Side-chain substitutions in a minibinder against a bacterial Nudix hydrolase domain-containing protein

The target was a bacterial Nudix hydrolase domain-containing protein.

Target sequence: MSGHAQKPFGVSVLVFIKDDQDRFLMLKRTRAPNFNCWTPLGGKVEIDEGESPHDCAVREVFEEAGMTIGTNDLHLFGMISEKNYEGEKHWLMFLFECKKTIDFHPEVMEEGHFDFFSRAEIDDLPDEELPETDRQGLWASYDKYHTRFVALKADCDPKKKLEIIVEESF

Starting minibinder sequence: MKSEVVREYEEKARALARGERVNLKALRERLAREASGEELEELKKVKREVVEALVEQGVDPQEANRRLRKA

This is the structural model for those sequences.
């Protein structure tokens, strides 16, 4: 009754982009969520505009990396329902592999700077620079499903042990 | 609900779109250090609008983005 405020719920995308040496384009974040961590590119779906996740992925890749792609350059390989991420909000996230490679180093921006990592280098990142959900769920899901599809749910409450469940795959 | 620093960036970025020579480096560095997540979201919308304005003038989208990011 007294709890008028609902915990915010966001919709976002992540886009996995590689160069011609099979290294992943990663952003070192300067703000929450995932402060000081290397993550794939992504951003919030503009819900008020009715933006689709595919259109959002195209837009975010252009805005963050300066790379032009079309929706036919994307494969949607997953979705994640994240509960209580960093104790702040819930997320419905859509995971894309970009079929087009990037052949330049994107410029630094206010949200962070970019670098390229091989898949093995990502596993070697310090825990303080790779989100726990990414180490335990996101990258394992990419490895197994990036040409297929997976639906996950994750209880990300920082007061609890992280729990990630595959709800559906094919 | 743009903050003063985002509005300052917008004024210079729109001047760039009008063909004026501008320097955004100090503002980018300040925004990178100090902007809240909300201010960064507003900054993204400003950048989008400026790139769109340049493209409407016939500038290639990737070149428009590069000009803004390198100004």
């Amino acid at each position: 009754m007294s709890g008028h405020a609902q915990k915010p719920f966001g919709v976002s995308v992540l886009v996995f982009i590689k160069d011609d040496q099979d290294r992943f384009l990663m952003l070192k974040r300067t703000r929450a969520p995932n402060f000081n961590c290397w993550t794939p590119l992504g951003g919030k779906v503009e819900i008020d505009e009715g933006e689709s996740p595919h259109d959002c992925a195209v837009r975010e890749v252009f805005e963050e990396a300066g790379m032009t792609i079309g929706t036919n350059d994307l494969h949607l390989f997953g979705m994640i329902s994240e509960k209580n991420y960093e104790g702040e909000k819930h997320w419905l996230m859509f995971l894309f592999e970009c079929k087009k490679t990037i052949d330049f180093h994107p410029e630094v921006m206010e949200e962070g700077h970019f670098d390229f990592f091989s898949r093995a280098e990502i596993d070697d990142l310090p825990d303080e620079e790779l989100p726990e959900t990414d180490r335990q769920g996101l990258w394992a899901s990419y490895d197994k499903y990036h040409t297929r599809f997976v639906a996950l749910k994750a209880d990300c409450d920082p007061k609890k042990k992280l729990e990630i469940i595959v709800e559906e795959s094919f | 609900m743009k903050s003063e620093v985002v509005r300052e960036y917008e004024e210079k970025a729109r001047a760039l779109a009008r063909g004026e020579r501008v320097n955004l480096k100090a503002l980018r560095e300040r925004l990178a250090r100090e902007a809240s997540g909300e201010e960064l979201e507003e900054l993204k919308k400003v950048k989008r609008e400026v790139v769109e304005a340049l493209v409407e003038q016939g500038v290639d989208p990737q070149e428009a983005n590069r000009r803004l990011r390198k100004a």

All structures and outcomes described here were computed from models of the binding interface rather than measured.

The first mutant carried Glu56Asp/Asn65His, and relative to the starting design its predicted binding improved greatly. Binder position 56 made no stable target contact with either side chain. Asn65, in helix 4, had rested against target Phe62. Histidine kept that contact, extended it to target Glu63 and Gly66, and hydrogen-bonded to the backbone of Phe62 and Glu63. A ring able to both pack and hydrogen-bond probably accounted for the gain, although the substitutions were not tested separately. This mutant became the reference, the best design so far and the basis for further changes.

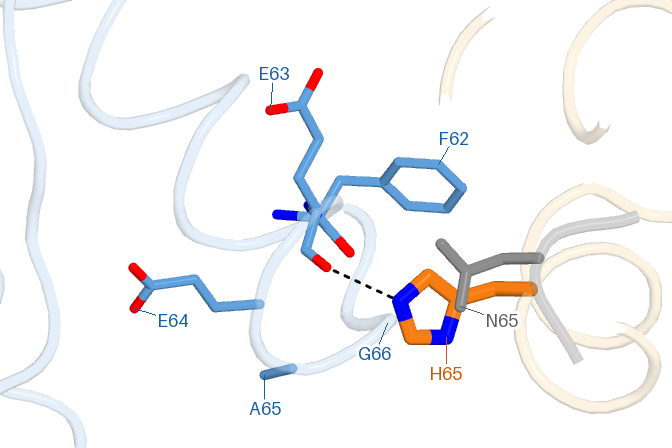
Asn65His beside target Phe62, Glu63 and Gly66, with the old side chain in gray, the new one in orange and target residues in blue. Each close-up shows one of several predicted models, with close polar atoms joined by dashes; the description keeps to bonds found in a majority of the models.

Arg69His registered a gain in predicted affinity. Arg69, also in helix 4, had hydrogen-bonded to the backbone of target Glu63, Glu64 and Glu107 and lain against Glu107 and Met109; histidine retained only the packing with Glu107. Binder Leu40 also lost contact with target Glu111, and binder Lys70 its salt bridge to Glu107. In exchange, binder Gln62 and Arg66 met target Phe104 and Glu107, respectively. The shorter side chain may have let the helix settle better, but the contacts alone did not clearly explain the gain. The mutant became the reference.

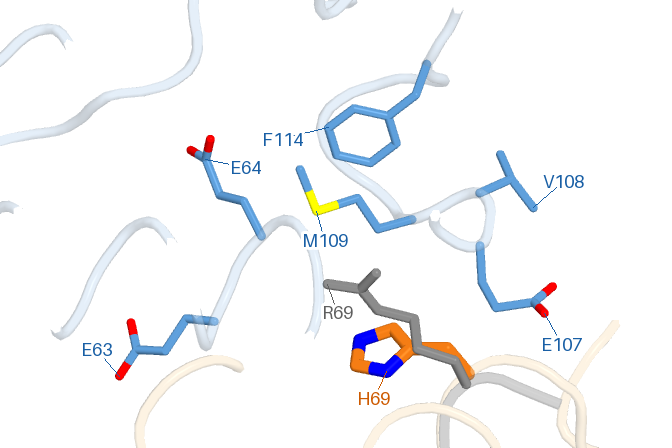
Arg69His with target Glu63, Glu64, Glu107 and Met109.

Leu31Trp/Ala32Ser was predicted to weaken binding severely. Both helix 2 positions kept their backbone hydrogen bonds to target Arg31 and their contact with target Glu110, while binder Lys44 lost its salt bridge to target Glu60. Added bulk or polarity may have shifted the binder enough to break that pair. The reference was retained.

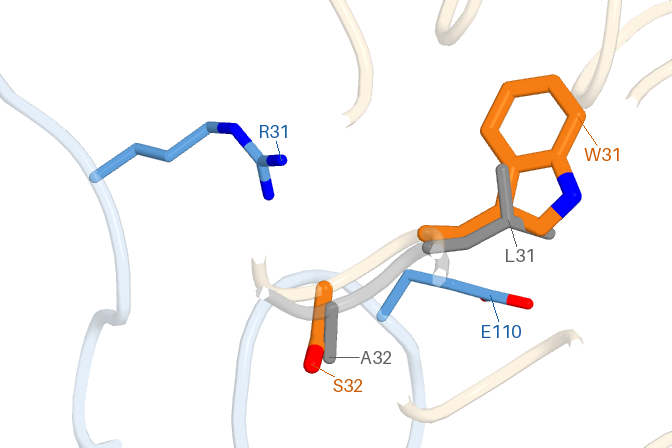
Leu31Trp/Ala32Ser with target Arg31 and Glu110.

When Tyr9His/Leu31Asp was examined, modelled binding was greatly diminished. Binder position 9 only grazed target Glu110 before and after. At position 31, however, a leucine that had lain against Glu110 gave way to a carboxylate, which probably repelled it. Binder Leu43 and Arg66 lost their packing with target Glu110 and Glu107, respectively, although binder Lys70 regained its salt bridge. Neither substitution was kept.

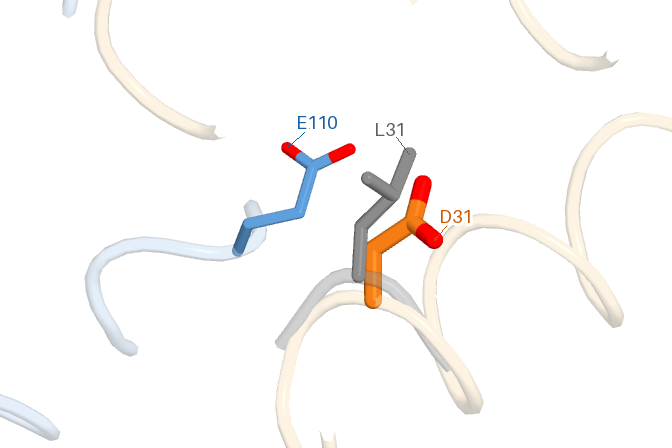
Leu31Asp beside target Glu110.

Glu34Gln/Leu43Asp rendered the binder far less adherent to the target in the model. Binder position 34 remained at the fringe of target Arg31. Leu43, in helix 3, had packed against target Glu110, whereas aspartate placed a negative charge near both Glu110 and Glu111. Repulsion from this acidic loop was again the likely cause, and the mutant was discarded.

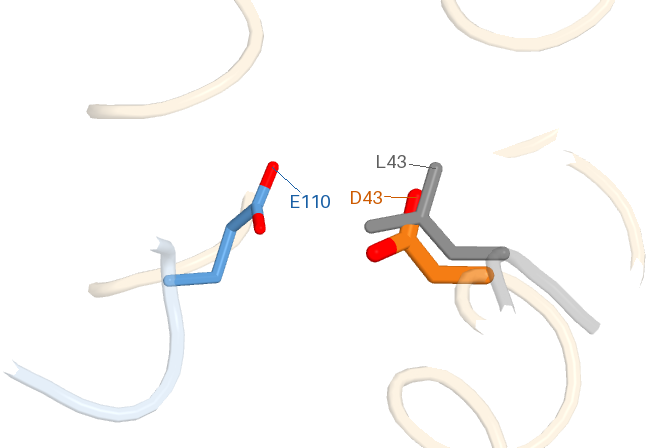
Leu43Asp beside target Glu110.

With Arg33Ala, predicted binding remained about the same as that of the reference. Arginine and alanine alike made only glancing contact with target Arg31, suggesting that this helix 2 side chain contributed little. The substitution was not carried forward.

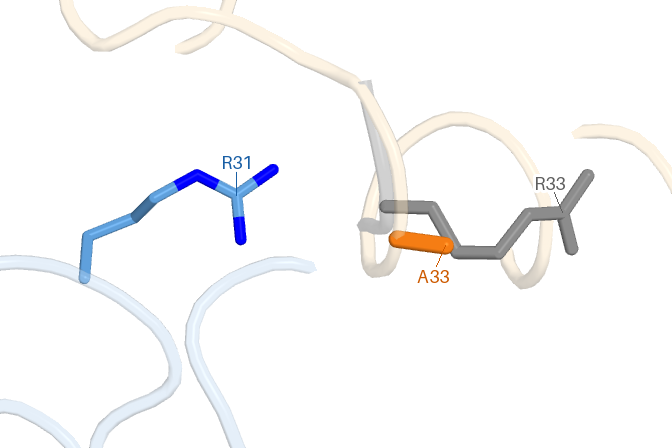
Arg33Ala near target Arg31.

Glu34Arg/His65Ile registered a large loss of predicted affinity. Binder position 34 again scarcely reached the target. Ile65 still lay against target Phe62 and Gly66, but its hydrocarbon side chain could not form the histidine's hydrogen bonds, and it no longer touched Glu63. Binder Gln62 and Arg66 also lost their packing. The result supported the inference that position 65 benefited from polar atoms as well as bulk, and the reference stood.

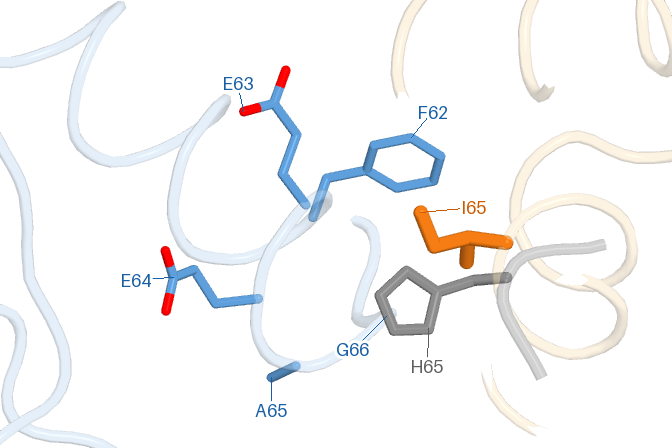
His65Ile with target Phe62, Glu63 and Gly66.

Leu43Asn/Arg48Asp was predicted to weaken binding greatly. The mutant could not be placed reliably on the target, so its contacts were unknown. In the reference, binder Leu43 lay against target Glu110, and binder Arg48 formed salt bridges with target Glu46 and Glu63 despite the nearby target Arg59. Reversing that charge plausibly turned attraction into repulsion, though the loss of leucine may also have mattered. The pair was rejected.

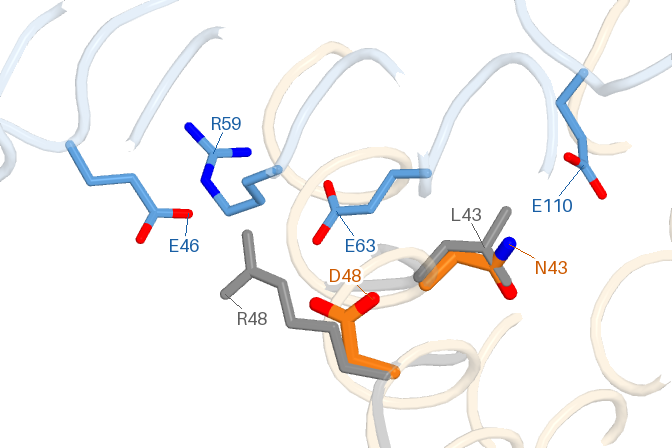
Leu43Asn/Arg48Asp superimposed on the reference pose, with target Glu46, Arg59, Glu63 and Glu110.

Arg48Trp/Pro61Trp was examined next, and computed binding was sharply reduced. Again no dependable bound arrangement emerged. Tryptophan at binder position 48 could not replace the arginine's salt bridges, and at position 61 it may have been too large for the place where proline had met target Phe62. The reference was unchanged.

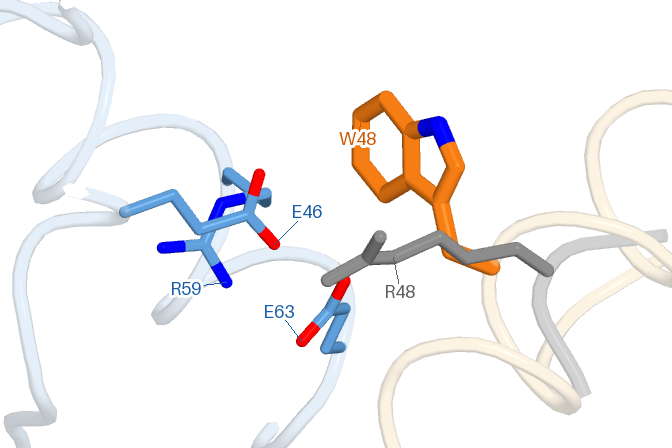
Arg48Trp with target Glu46, Arg59 and Glu63.

Ala32Arg/His69Val left the binder with a much weaker predicted hold on the target. Binder Ala32 had sat against target Glu110, and His69 against target Glu107, but the mutant's placement was too uncertain to show what replaced these contacts. Crowding by arginine and the low helix propensity of valine were both possible causes. Neither substitution was adopted.

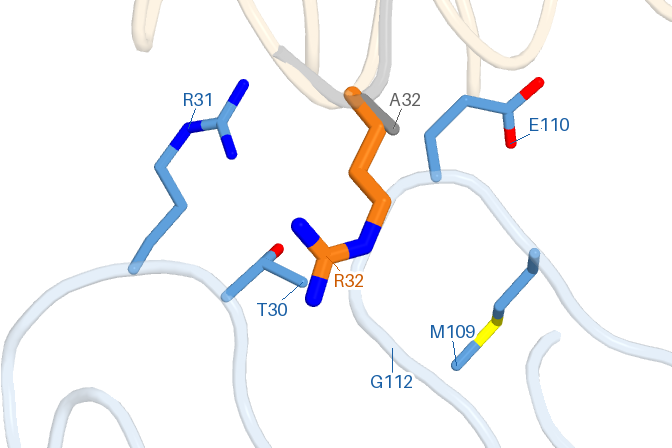
Ala32Arg superimposed on the reference pose, with target Thr30, Arg31, Met109 and Glu110.

With Ala35Glu, predicted binding deteriorated relative to the reference. This binder loop residue kept its backbone hydrogen bond to target Arg31, while binder Arg28 gained a salt bridge to target Glu110 and binder His69 reached target Met109. These contacts did not explain the loss, although an additional negative charge near the acidic loop may have been unfavorable. The mutant was set aside.

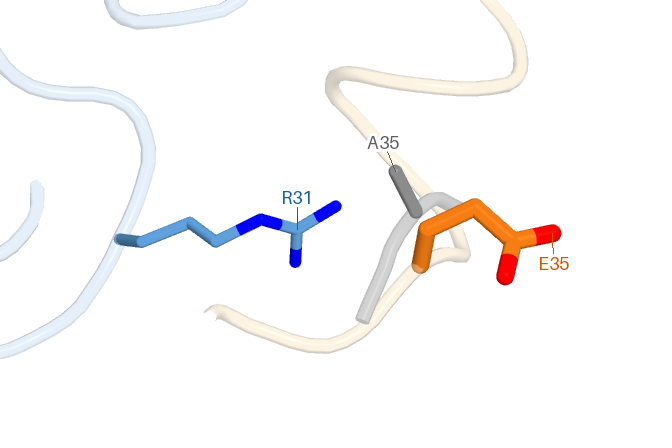
Ala35Glu beside target Arg31.

Arg28Ser/Ala35Met registered a gain in computed affinity. Ser28, in helix 2, preserved the arginine's packing with target Glu110 and added a hydrogen bond to it. Met35 kept the backbone hydrogen bond to target Arg31 and also lay against Arg31 and Glu110, whose aliphatic stems can accommodate a flexible nonpolar side chain. Binder Leu40 and His69 gained contact with target Glu111 and Met109, respectively, while binder Leu31 and Ala32 lost their backbone hydrogen bonds to Arg31. Either substitution could have produced the gain, and both entered the new reference.

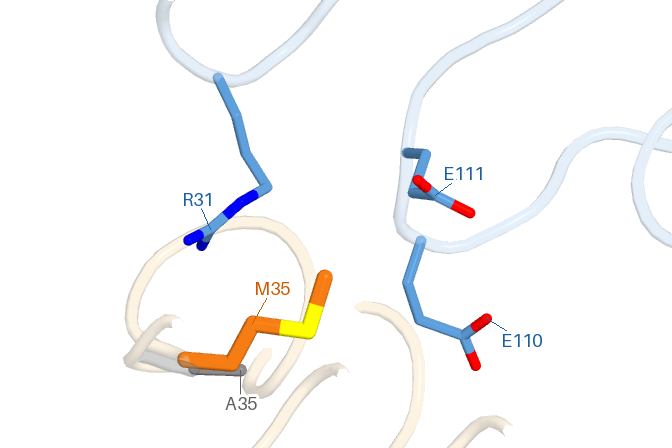
Ala35Met with target Arg31, Glu110 and Glu111.

Ser36Asp/Leu40Lys was predicted to weaken binding severely. Binder position 36 lost its marginal contact with target Arg31. Leu40, in helix 3, had touched both target Arg31 and Glu111, but lysine kept only Glu111 and formed no salt bridge. Binder Met35 parted from target Glu110 and His69 from target Met109, although the backbone hydrogen bonds of binder Leu31 and Ala32 returned. The lost packing apparently outweighed those bonds, and the reference was retained.

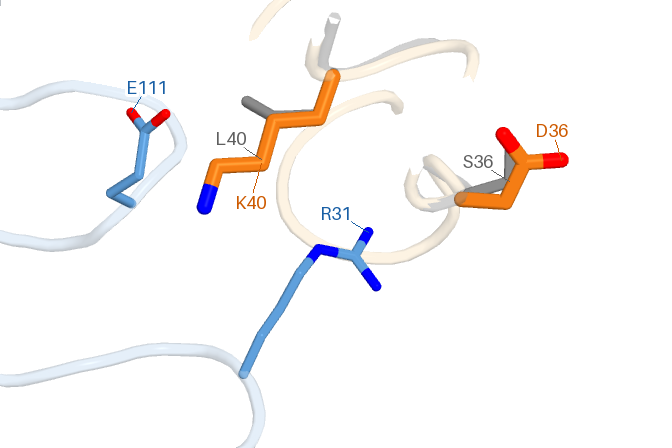
Ser36Asp/Leu40Lys with target Arg31 and Glu111.

When Tyr9Lys/Ala32Arg was examined, modelled binding was greatly diminished. Binder Lys9 formed a salt bridge with target Glu110, which tyrosine had only brushed, and Arg32 reached target Met109 as well as Glu110. However, binder Ser28 lost its packing with Glu110, and binder Met35 and Leu40 lost theirs with target Arg31. A long side chain in place of alanine may have displaced its neighbors, though its effect was not isolated. The mutant was discarded.

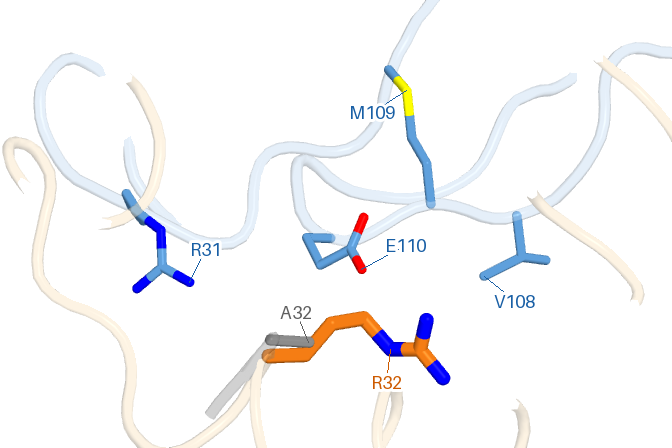
Ala32Arg with target Arg31, Val108, Met109 and Glu110.

Gly37Gln/Gln62Trp rendered the binder less adherent in the model. Binder Gln37 hydrogen-bonded to target Arg31, which glycine had hardly reached, and Trp62 lay against target Phe104 as glutamine had. Only the contact between binder His69 and target Met109 was lost, so the contacts offered little explanation. Neither substitution was kept.

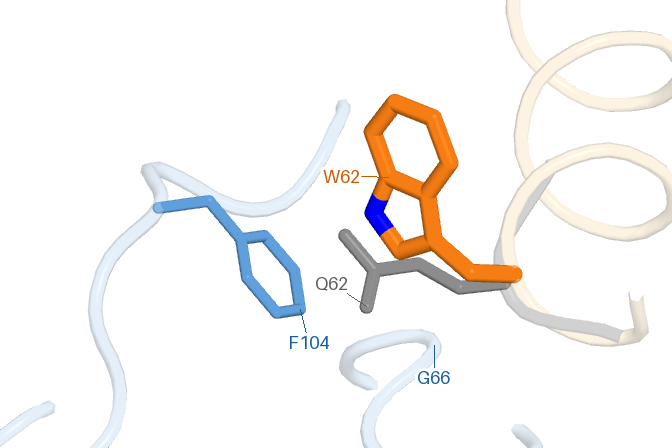
Gln62Trp with target Gly66 and Phe104.

The best design overall carried Arg28Ser/Ala35Met/Glu56Asp/Asn65His/Arg69His. Its interface was modelled with confidence, and its predicted binding was far better than that of the starting design.

Final sequence: MKSEVVREYEEKARALARGERVNLKALSERLAREMSGEELEELKKVKREVVEALVDQGVDPQEAHRRLHKA

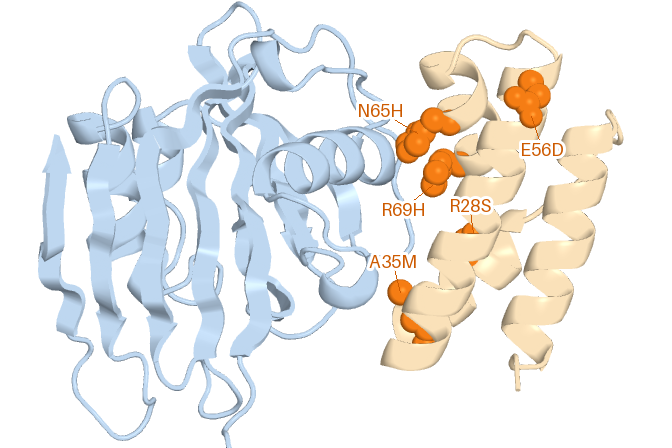
The final complex, with the target in pale blue, the binder in pale orange and side chains that differ from the start as orange spheres.

Taken together, the predictions favored close packing and well-placed hydrogen bonds on a largely acidic surface. Around target Phe62 and Glu63, they favored histidine at binder position 65, with Val51 and Pro61 also lying against Phe62. Histidine was preferred to arginine at binder position 69, beside target Glu107 and Met109. Around target Arg31, Glu110 and Glu111, the favored binder combined a small hydrogen-bonding residue at 28, alanine at 32, methionine at 35 and leucines at 31, 40 and 43. Positive side chains supplied the salt bridges, from binder Lys44 to target Glu60, Lys47 to Glu110, and Arg48 to Glu46 and Glu63.

The predictions disfavored acidic residues at binder positions 31, 35, 43 and 48, larger residues at 32, tryptophan at the interface positions tried, and a purely nonpolar residue at 65. Added positive charge was no general remedy, since mutants bearing Arg32 or Lys40 fared poorly. Most of these preferences were inferred from paired substitutions, and were therefore less certain than those isolated by Arg69His and Ala35Glu.